User: Which surface of the target does this nanobody cover? The target is a helix-hairpin-helix domain-containing protein from Actinomycetes.

Target sequence: MSAGARCLGRSLSAMSTTNDAGPVFDGVKIGRPATGALLAAGYRTLPDLPDDLDALLRLHGVGPKAVGLLHEALSSAP

Starting nanobody: QVQLQESGGGVVGPGGSLRLACAFSGRTEYLRAFAWFRQTPGEERDFVAAITWKSGKTSYGDFVEGRFTITRDNAKNTVNLQMNFLKPEDTADYYCAAGVTSSSRDNYDYWGQGTQVTVSS

Predicted complex (target, then binder):
């Protein structure tokens, strides 16, 4: 969760802070851009997500595929 | 596993009031959209009202005309429908429904068994 600077010896894409947590958001593989965008907006877990998942489309990096994956995960949560 | 249980239905005269309640239990932490629908035998289900869980935004079917109010109680895991100025046309089975997103009124994964409202002359 909480972001931290990646190792300085890595590429600049790895210098992102808490928002460069890889492609998995709370167990859902939505890709690095979408994961970073959600974390930057303050969402850390699936229960943190807003009432309207389509609202996430306004975030740079979050597209319909990412929203669909989040929807599927929420609907099929064990 | 989410379970929805309606209550509060009954028989009232025209112009009367009823308050329906929908209690939900189980894996409720992902639920974000709640609604009431109604249905008469042989007809399609009609949208009555919806509310979002976190923001409390509401919407109503056109036939409601300001007579019904949907509310939520986050602490009690309930959604309520206050129905005022009831008409014979409001006679129906009323169903509570829930889903994981408010992005579509027709995207409800969980349904209650219904409670009958009868408005008699």
């Amino acid at each position: 969760m909480s972001a931290g600077a990646r190792c300085l010896g890595r590429s600049l894409s790895a210098m992102s802070t808490t928002n460069d947590a890889g492609p998995v958001f709370d167990g859902v593989k939505i890709g690095r851009p979408a994961t970073g965008a959600l974390l930057a907006a303050g969402y850390r877990t699936l229960p943190d997500l807003p009432d309207d998942l389509d609202a996430l489309l306004r975030l740079h990096g979050v597209g319909p595929k990412a929203v669909g994956l989040l929807h599927e995960a929420l609907s099929s949560a064990p | 596993q989410v379970q929805l249980q309606e209550s509060g239905g009954g028989v009232v005269g025209p112009g009367g009031s009823l308050r329906l309640a929908c209690a939900f239990s189980g894996r409720t932490e992902y639920l974000r959209a709640f609604a009431w629908f109604r249905q008469t035998p042989g007809e399609e289900r009609d949208f009555v009202a919806a509310i979002t869980w976190k923001s409390g935004k509401t919407s109503y079917g056109d036939f409601v005309e300001g007579r019904f109010t949907i509310t939520r109680d986050n602490a009690k895991n309930t959604v309520n429908l206050q129905m005022n100025f009831l008409k014979p046309e409001d006679t129906a089975d009323y169903y509570c429904a829930a889903g994981v997103t408010s992005s579509s009124r027709d995207n409800y994964d969980y349904w209650g068994q219904g409670t009958q409202v009868t408005v008699s002359s």

Expert: It covers an acidic stretch of helix and loop around target P47 to D54, along with the last helix and tail, from H71 to P78. The binder's CDR loops converge on target D51, while CDR1 and CDR3 also reach the last helix. Numbering runs sequentially along each chain, without an antibody scheme. All structures and outcomes here are computed predictions, not measurements.

User: Is it true that W53K with V100H would leave binding unaffected?

Expert: No, predicted binding drops sharply, and the starting design remains the running best. In CDR2, position 53 only grazes target D51 as either tryptophan or lysine. In CDR3, histidine rests on target L74 and S75 as valine does, and binder R32 gains hydrogen bonds to the target backbone. These contacts don't explain the drop, and the trial cannot separate the two replacements.

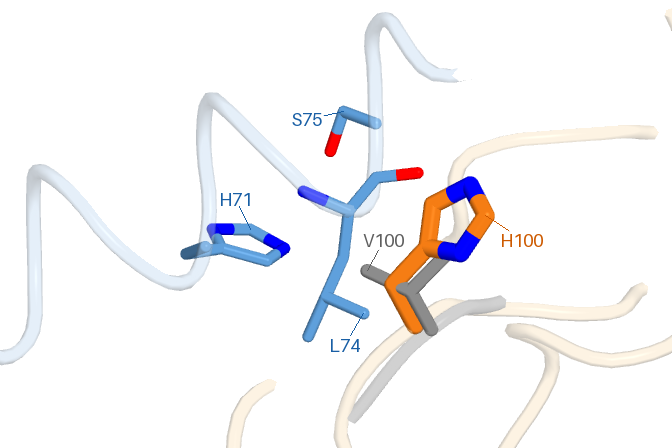
V100H is shown near target H71, L74 and S75, with the old side chain gray, the new one orange and target residues blue. Only one of the repeated predictions is pictured each time, with dashes for its possible hydrogen bonds; some don't hold up in repeat predictions, and the text doesn't count them.

User: Does the variant with E29A and D106Y retain, exceed or fall short of the running best's binding?

Expert: It is predicted to exceed it, and both replacements carry forward. In CDR1, alanine gives up a faint contact with target P47. In CDR3, aspartate 106 has no steady partner, whereas tyrosine lies against target H71, which binder T101 stops touching. Target D54 also gains a hydrogen bond from binder S103 and a salt bridge from R105. Shedding negative charges plausibly suits this acidic surface, though this trial alone credits neither replacement.

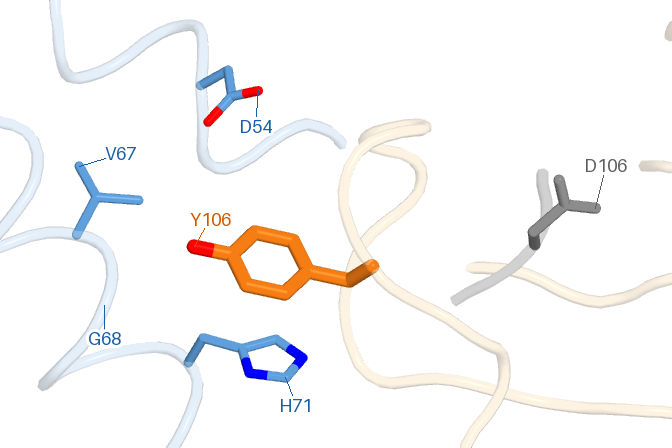
D106Y is shown with target D54, V67, G68 and H71, the old binder laid onto the new pose.

User: Is Y106D likely to hurt the interaction?

Expert: Yes, it is predicted to hurt, so tyrosine stays. The restored aspartate only brushes target H71, where the ring packs against it. Because A29 is unchanged, this trial isolates position 106 and shows that tyrosine contributes in its own right.

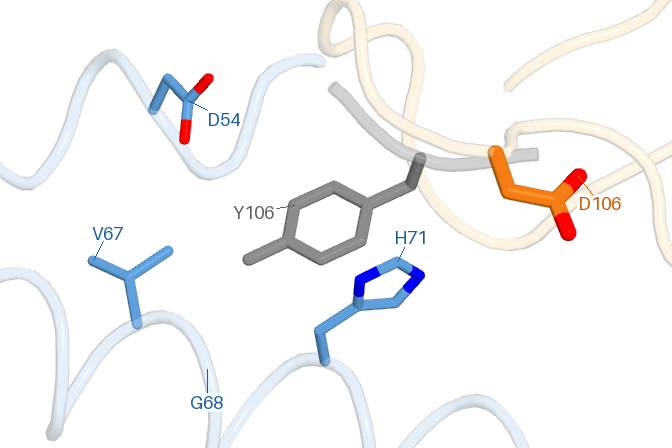
Y106D is shown with target D54, V67, G68 and H71.

User: Would D109E leave binding unaffected?

Expert: No, predicted binding rises, making this the running best. The CDR3 aspartate hardly reaches target H71 and S75, while glutamate hydrogen-bonds to H71 and rests on S75. Binder R27 also picks up the backbone of target S76. The charge is the same, so the extra methylene probably helps by bringing the carboxylate within reach of the helix.

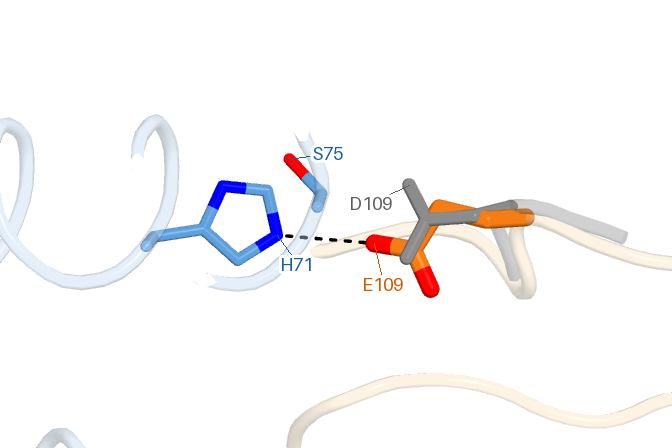
D109E is shown with target H71 and S75.

User: Does S102L retain, exceed or fall short of the running best's binding?

Expert: It falls far short in the prediction. This CDR3 serine bonds backbone to backbone with target D51, and its hydroxyl bonds to the backbone of target D51 and D52. Leucine keeps only the main-chain link, and small contact gains elsewhere don't compensate. A bulky hydrocarbon seems poorly suited to this polar spot.

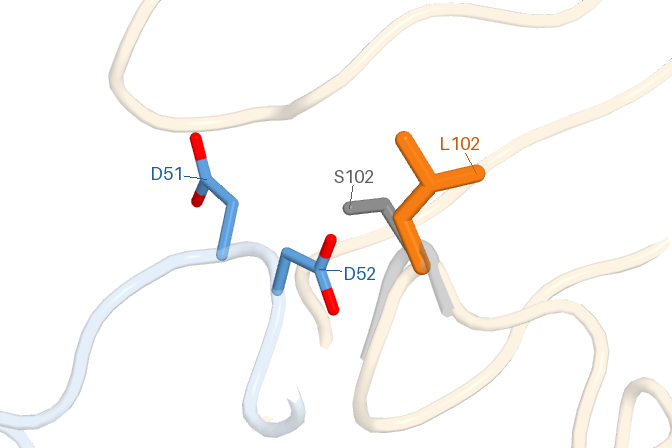
S102L is shown with target D51 and D52.

User: Is V100I likely to hurt the interaction?

Expert: Yes, the modelled interaction weakens. Isoleucine keeps valine's contacts with target L74 and S75 and adds H71, while binder R27 shifts a hydrogen bond from target S76 to A77. The contacts give no clear cause, although the site may simply fit a smaller side chain better.

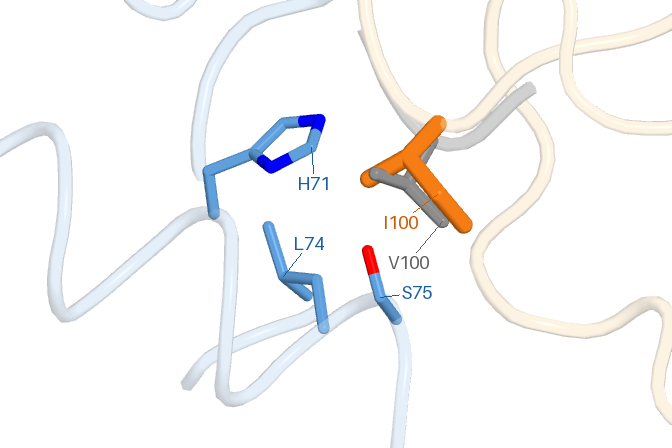
V100I is shown with target H71, L74 and S75.

User: Is it true that T52K would make no difference to binding?

Expert: No, binding is expected to drop. The CDR2 threonine hydrogen-bonds to target D51, whereas lysine merely lies against it. A positive charge beside an aspartate sounds attractive, but a short, well-placed hydroxyl appears to be worth more here.

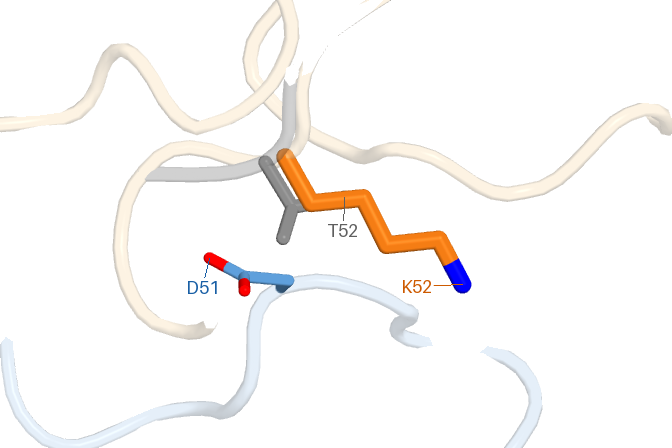
T52K is shown with target D51.

User: Does S102G match, beat or trail the running best?

Expert: It trails in predicted binding. Glycine preserves the main-chain bond to target D51 but lacks serine's hydroxyl bonds to the backbone of D51 and D52. Some CDR1 contacts shift too. Since both a larger and a smaller residue lose ground, the missing hydroxyl is a likely shared cause.

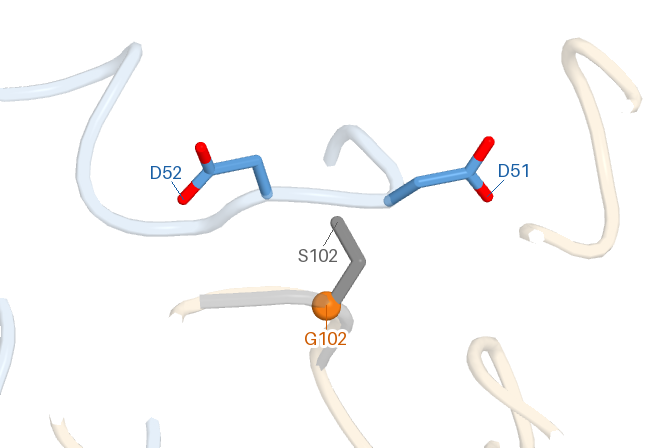
S102G is shown with target D51 and D52.

User: Is Y106V likely to harm the interaction?

Expert: Yes, the prediction is weaker binding. Valine still touches target H71, so no lost partner explains the result. Presumably a small branched group covers the histidine less effectively than a broad aromatic ring.

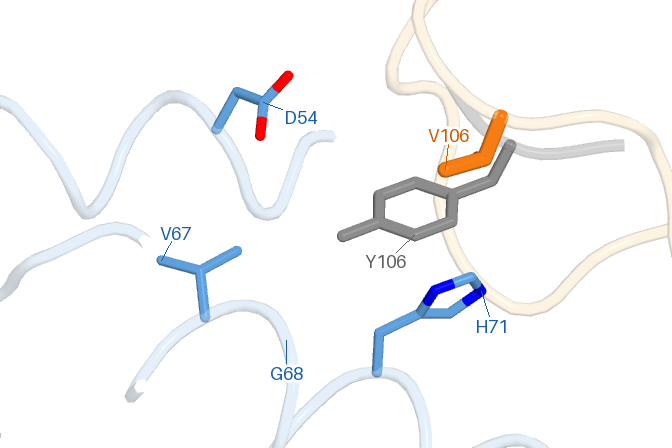
Y106V is shown with target D54, V67, G68 and H71.

User: Would binding be unaffected by Y106G?

Expert: No, computed binding falls. Glycine has no steady contact with the target. Binder T101 touches target H71 in tyrosine's absence, but the hydrogen bonds from binder S103 to target D54 and from binder R27 to target S76 disappear. The ring may help position its CDR3 neighbours as well as supplying its own contact.

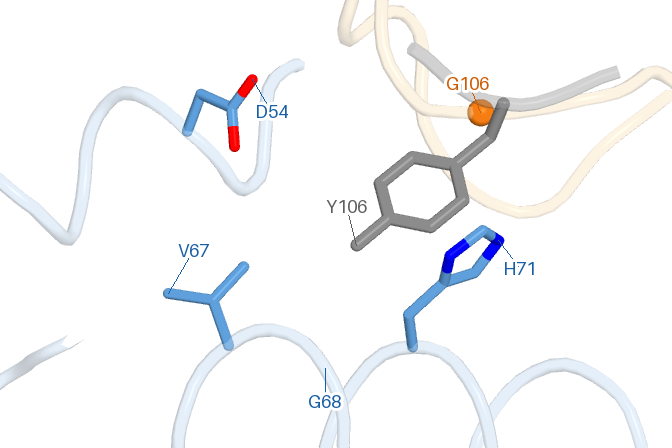
Y106G is shown with target D54, V67, G68 and H71.

User: Does T101M retain, exceed or fall short of the running best's binding?

Expert: It is predicted to fall far short. This CDR3 threonine hydrogen-bonds to the backbone of target D51 and L53 and nestles against L53. The methionine variant cannot be placed reliably on the target, so its contacts are unknown. A longer side chain with no hydroxyl plausibly disrupts a close polar fit.

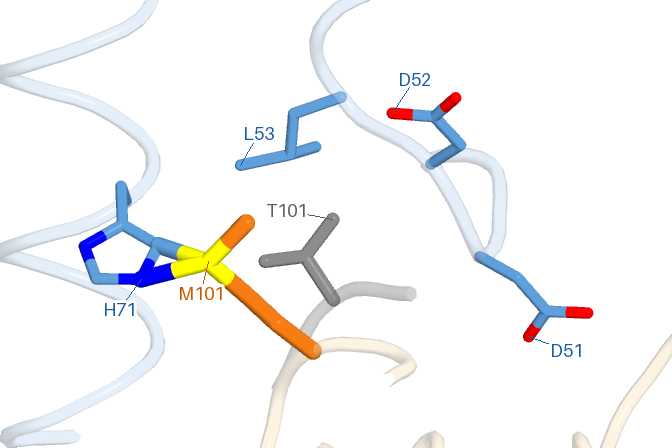
T101M is shown with target D51, D52, L53 and H71.

User: Is K54L likely to hurt the interaction?

Expert: No, the predicted interaction stays about the same, and the running best keeps lysine. That CDR2 side chain hydrogen-bonds to the backbone of target P47, D48 and L49. Leucine loses those bonds but retains the main-chain bond and packing with target D51. Perhaps the bonds of a flexible lysine offer little over those it could make with water.

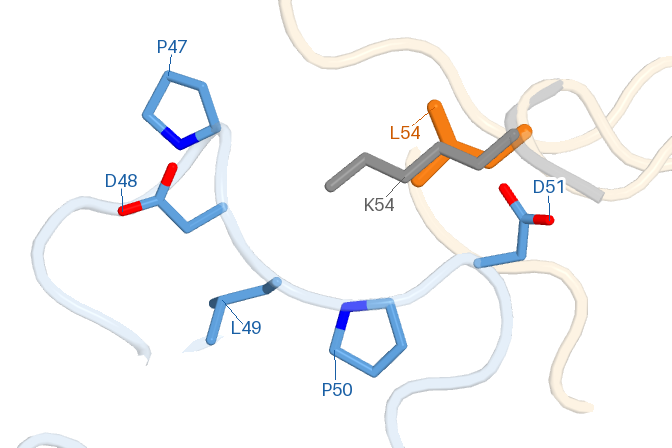
K54L is shown with target P47, D48, L49, P50 and D51.

User: Is it true that R27H would leave binding unchanged?

Expert: No, modelled binding rises, and H27 joins the running best. Before the replacement, this CDR1 arginine hydrogen-bonds to the backbone of target A73, L74 and S76. Histidine instead sits against target P78, and binder Y30 gains contact with target A77. Arginine's partners vary between trials, so a compact ring against the terminal proline may be a more settled arrangement.

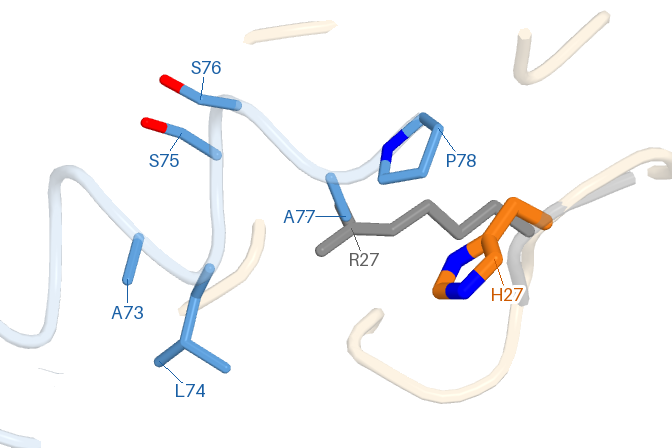
R27H is shown with target A73, L74, S75, S76, A77 and P78.

User: Does S102T match, beat or trail the running best?

Expert: Its predicted binding trails. Threonine keeps serine's contacts with target D51 and D52, but binder T52 loses its hydrogen bond and packing with target D51, and binder S55 loses its side-chain bond there. The added methyl may disturb how CDR2 gathers around the aspartate, suggesting that size matters here along with the hydroxyl.

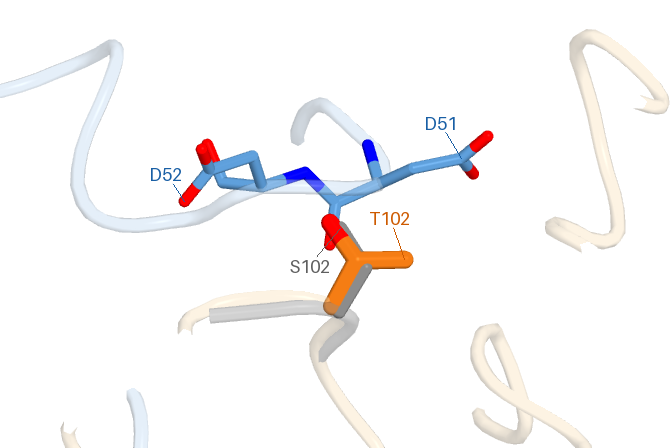
S102T is shown with target D51 and D52.

User: Is Y106E likely to hurt the interaction?

Expert: Yes, it is predicted to hurt badly. Tyrosine's contact with target H71 goes, and glutamate finds no steady partner. Binder S103 and R105 lose their bonds to target D54, and binder S102 loses its bond to target D52. New contacts by binder T101 and E109 don't make up for this. Repulsion from the acidic surface may add to the cost of losing the ring.

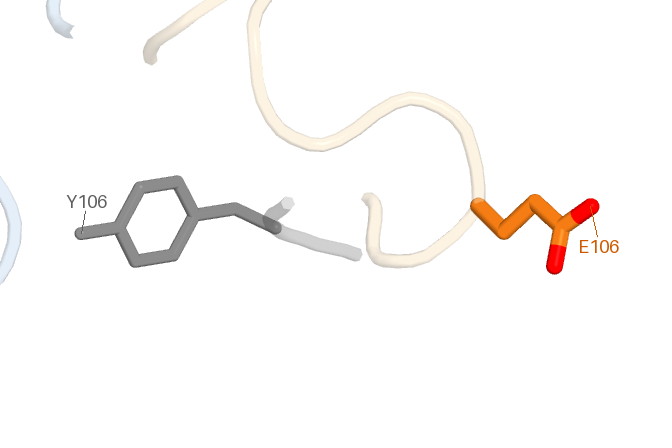
Y106E is shown with the old binder laid onto the new pose and no target residue near enough to draw.

User: Would S102P leave binding unaffected?

Expert: No, expected binding drops steeply. Serine holds target D51 and D52, while the proline variant has no trustworthy pose to compare. Proline lacks both the hydroxyl and a backbone amide hydrogen, and it restricts the loop's shape, any of which could be responsible.

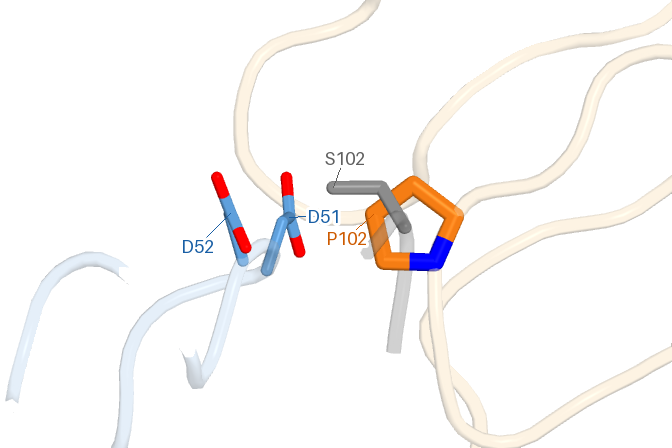
S102P is shown with target D51 and D52.

User: With H27 now present, does T101M retain, exceed or fall short of the running best's binding?

Expert: It again falls far short in the prediction. Threonine's hold on target D51 and L53 gives way to a complex too uncertain to read. The apparent need for threonine's close fit persists with either residue at binder position 27.

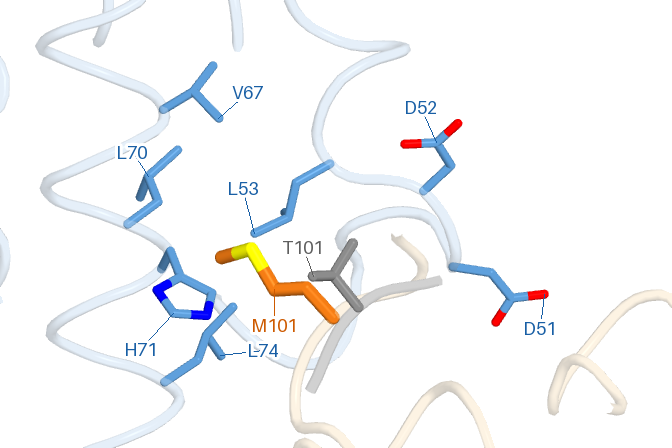
T101M is shown laid onto the earlier design's pose, with target D51, D52, L53, V67, L70, H71 and L74.

User: Are Y30E and S55E together likely to hurt the interaction?

Expert: Yes, the predicted loss is large. In CDR1, tyrosine spans target L46, P47, L74 and A77, while glutamate keeps only L74 and A77. In CDR2, glutamate 55 retains the main-chain bond to target D51 but replaces serine's side-chain bond with a nearby negative charge. Lost packing and repulsion are both plausible causes, and this trial cannot apportion them.

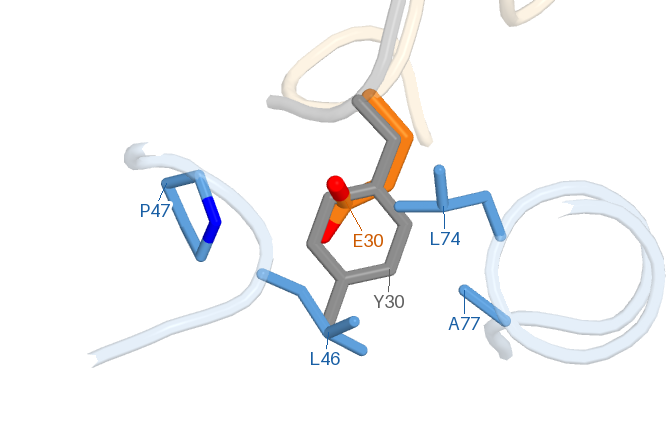
Y30E is shown with target L46, P47, L74 and A77.

User: Is it true that R32V would leave binding unaffected?

Expert: No, computed binding drops greatly. The CDR1 arginine lies against target D51 and hydrogen-bonds to the backbone of target P47. Valine keeps only the D51 contact, and binder K54 loses its bond to target D48. Arginine's reach and positive charge probably both suit this acidic patch.

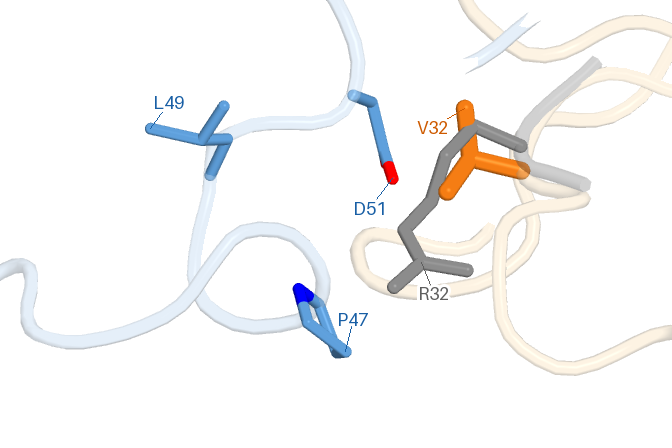
R32V is shown with target P47, L49 and D51.

User: Which design is best overall?

Expert: It is the one carrying R27H, E29A, D106Y and D109E. Its predicted binding is far better than the starting design's, and its interface is modelled with confidence.

Final nanobody: QVQLQESGGGVVGPGGSLRLACAFSGHTAYLRAFAWFRQTPGEERDFVAAITWKSGKTSYGDFVEGRFTITRDNAKNTVNLQMNFLKPEDTADYYCAAGVTSSSRYNYEYWGQGTQVTVSS

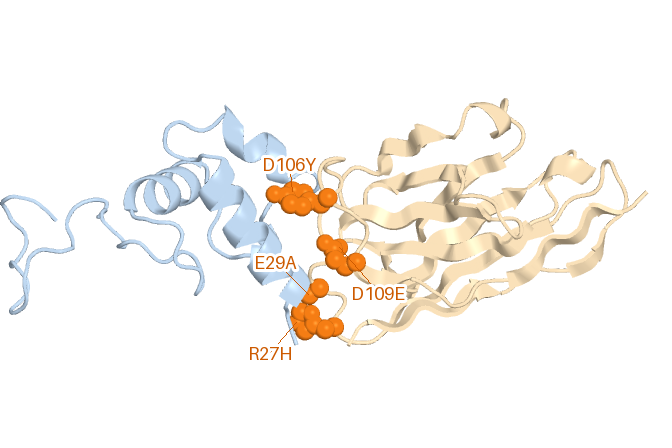
The whole final complex is shown with the target pale blue, the binder pale orange and side chains that differ from the start as orange spheres.

User: What does this target want from a binder?

Expert: The predictions favor small hydroxyl side chains around target D51 and the neighbouring backbone: threonine at binder positions 52 and 101, and serine at 102. They also favor arginine at 32. Binder Y30 and S55 look worth keeping, although they are only replaced together, while position 54 tolerates leucine.

Along the target's last helix and tail, they favor tyrosine at binder 106 against H71, glutamate at 109 to reach H71 and S75, histidine at 27 against P78, and valine over isoleucine at 100.

They argue against added bulk at binder 52, 101 and 102, glycine or proline at 102, and small or acidic residues at 106. An acidic side chain facing target D51 is also suspect. Extra contacts alone are a poor guide, since the favored side chains appear to be those whose length and shape fit their particular spot.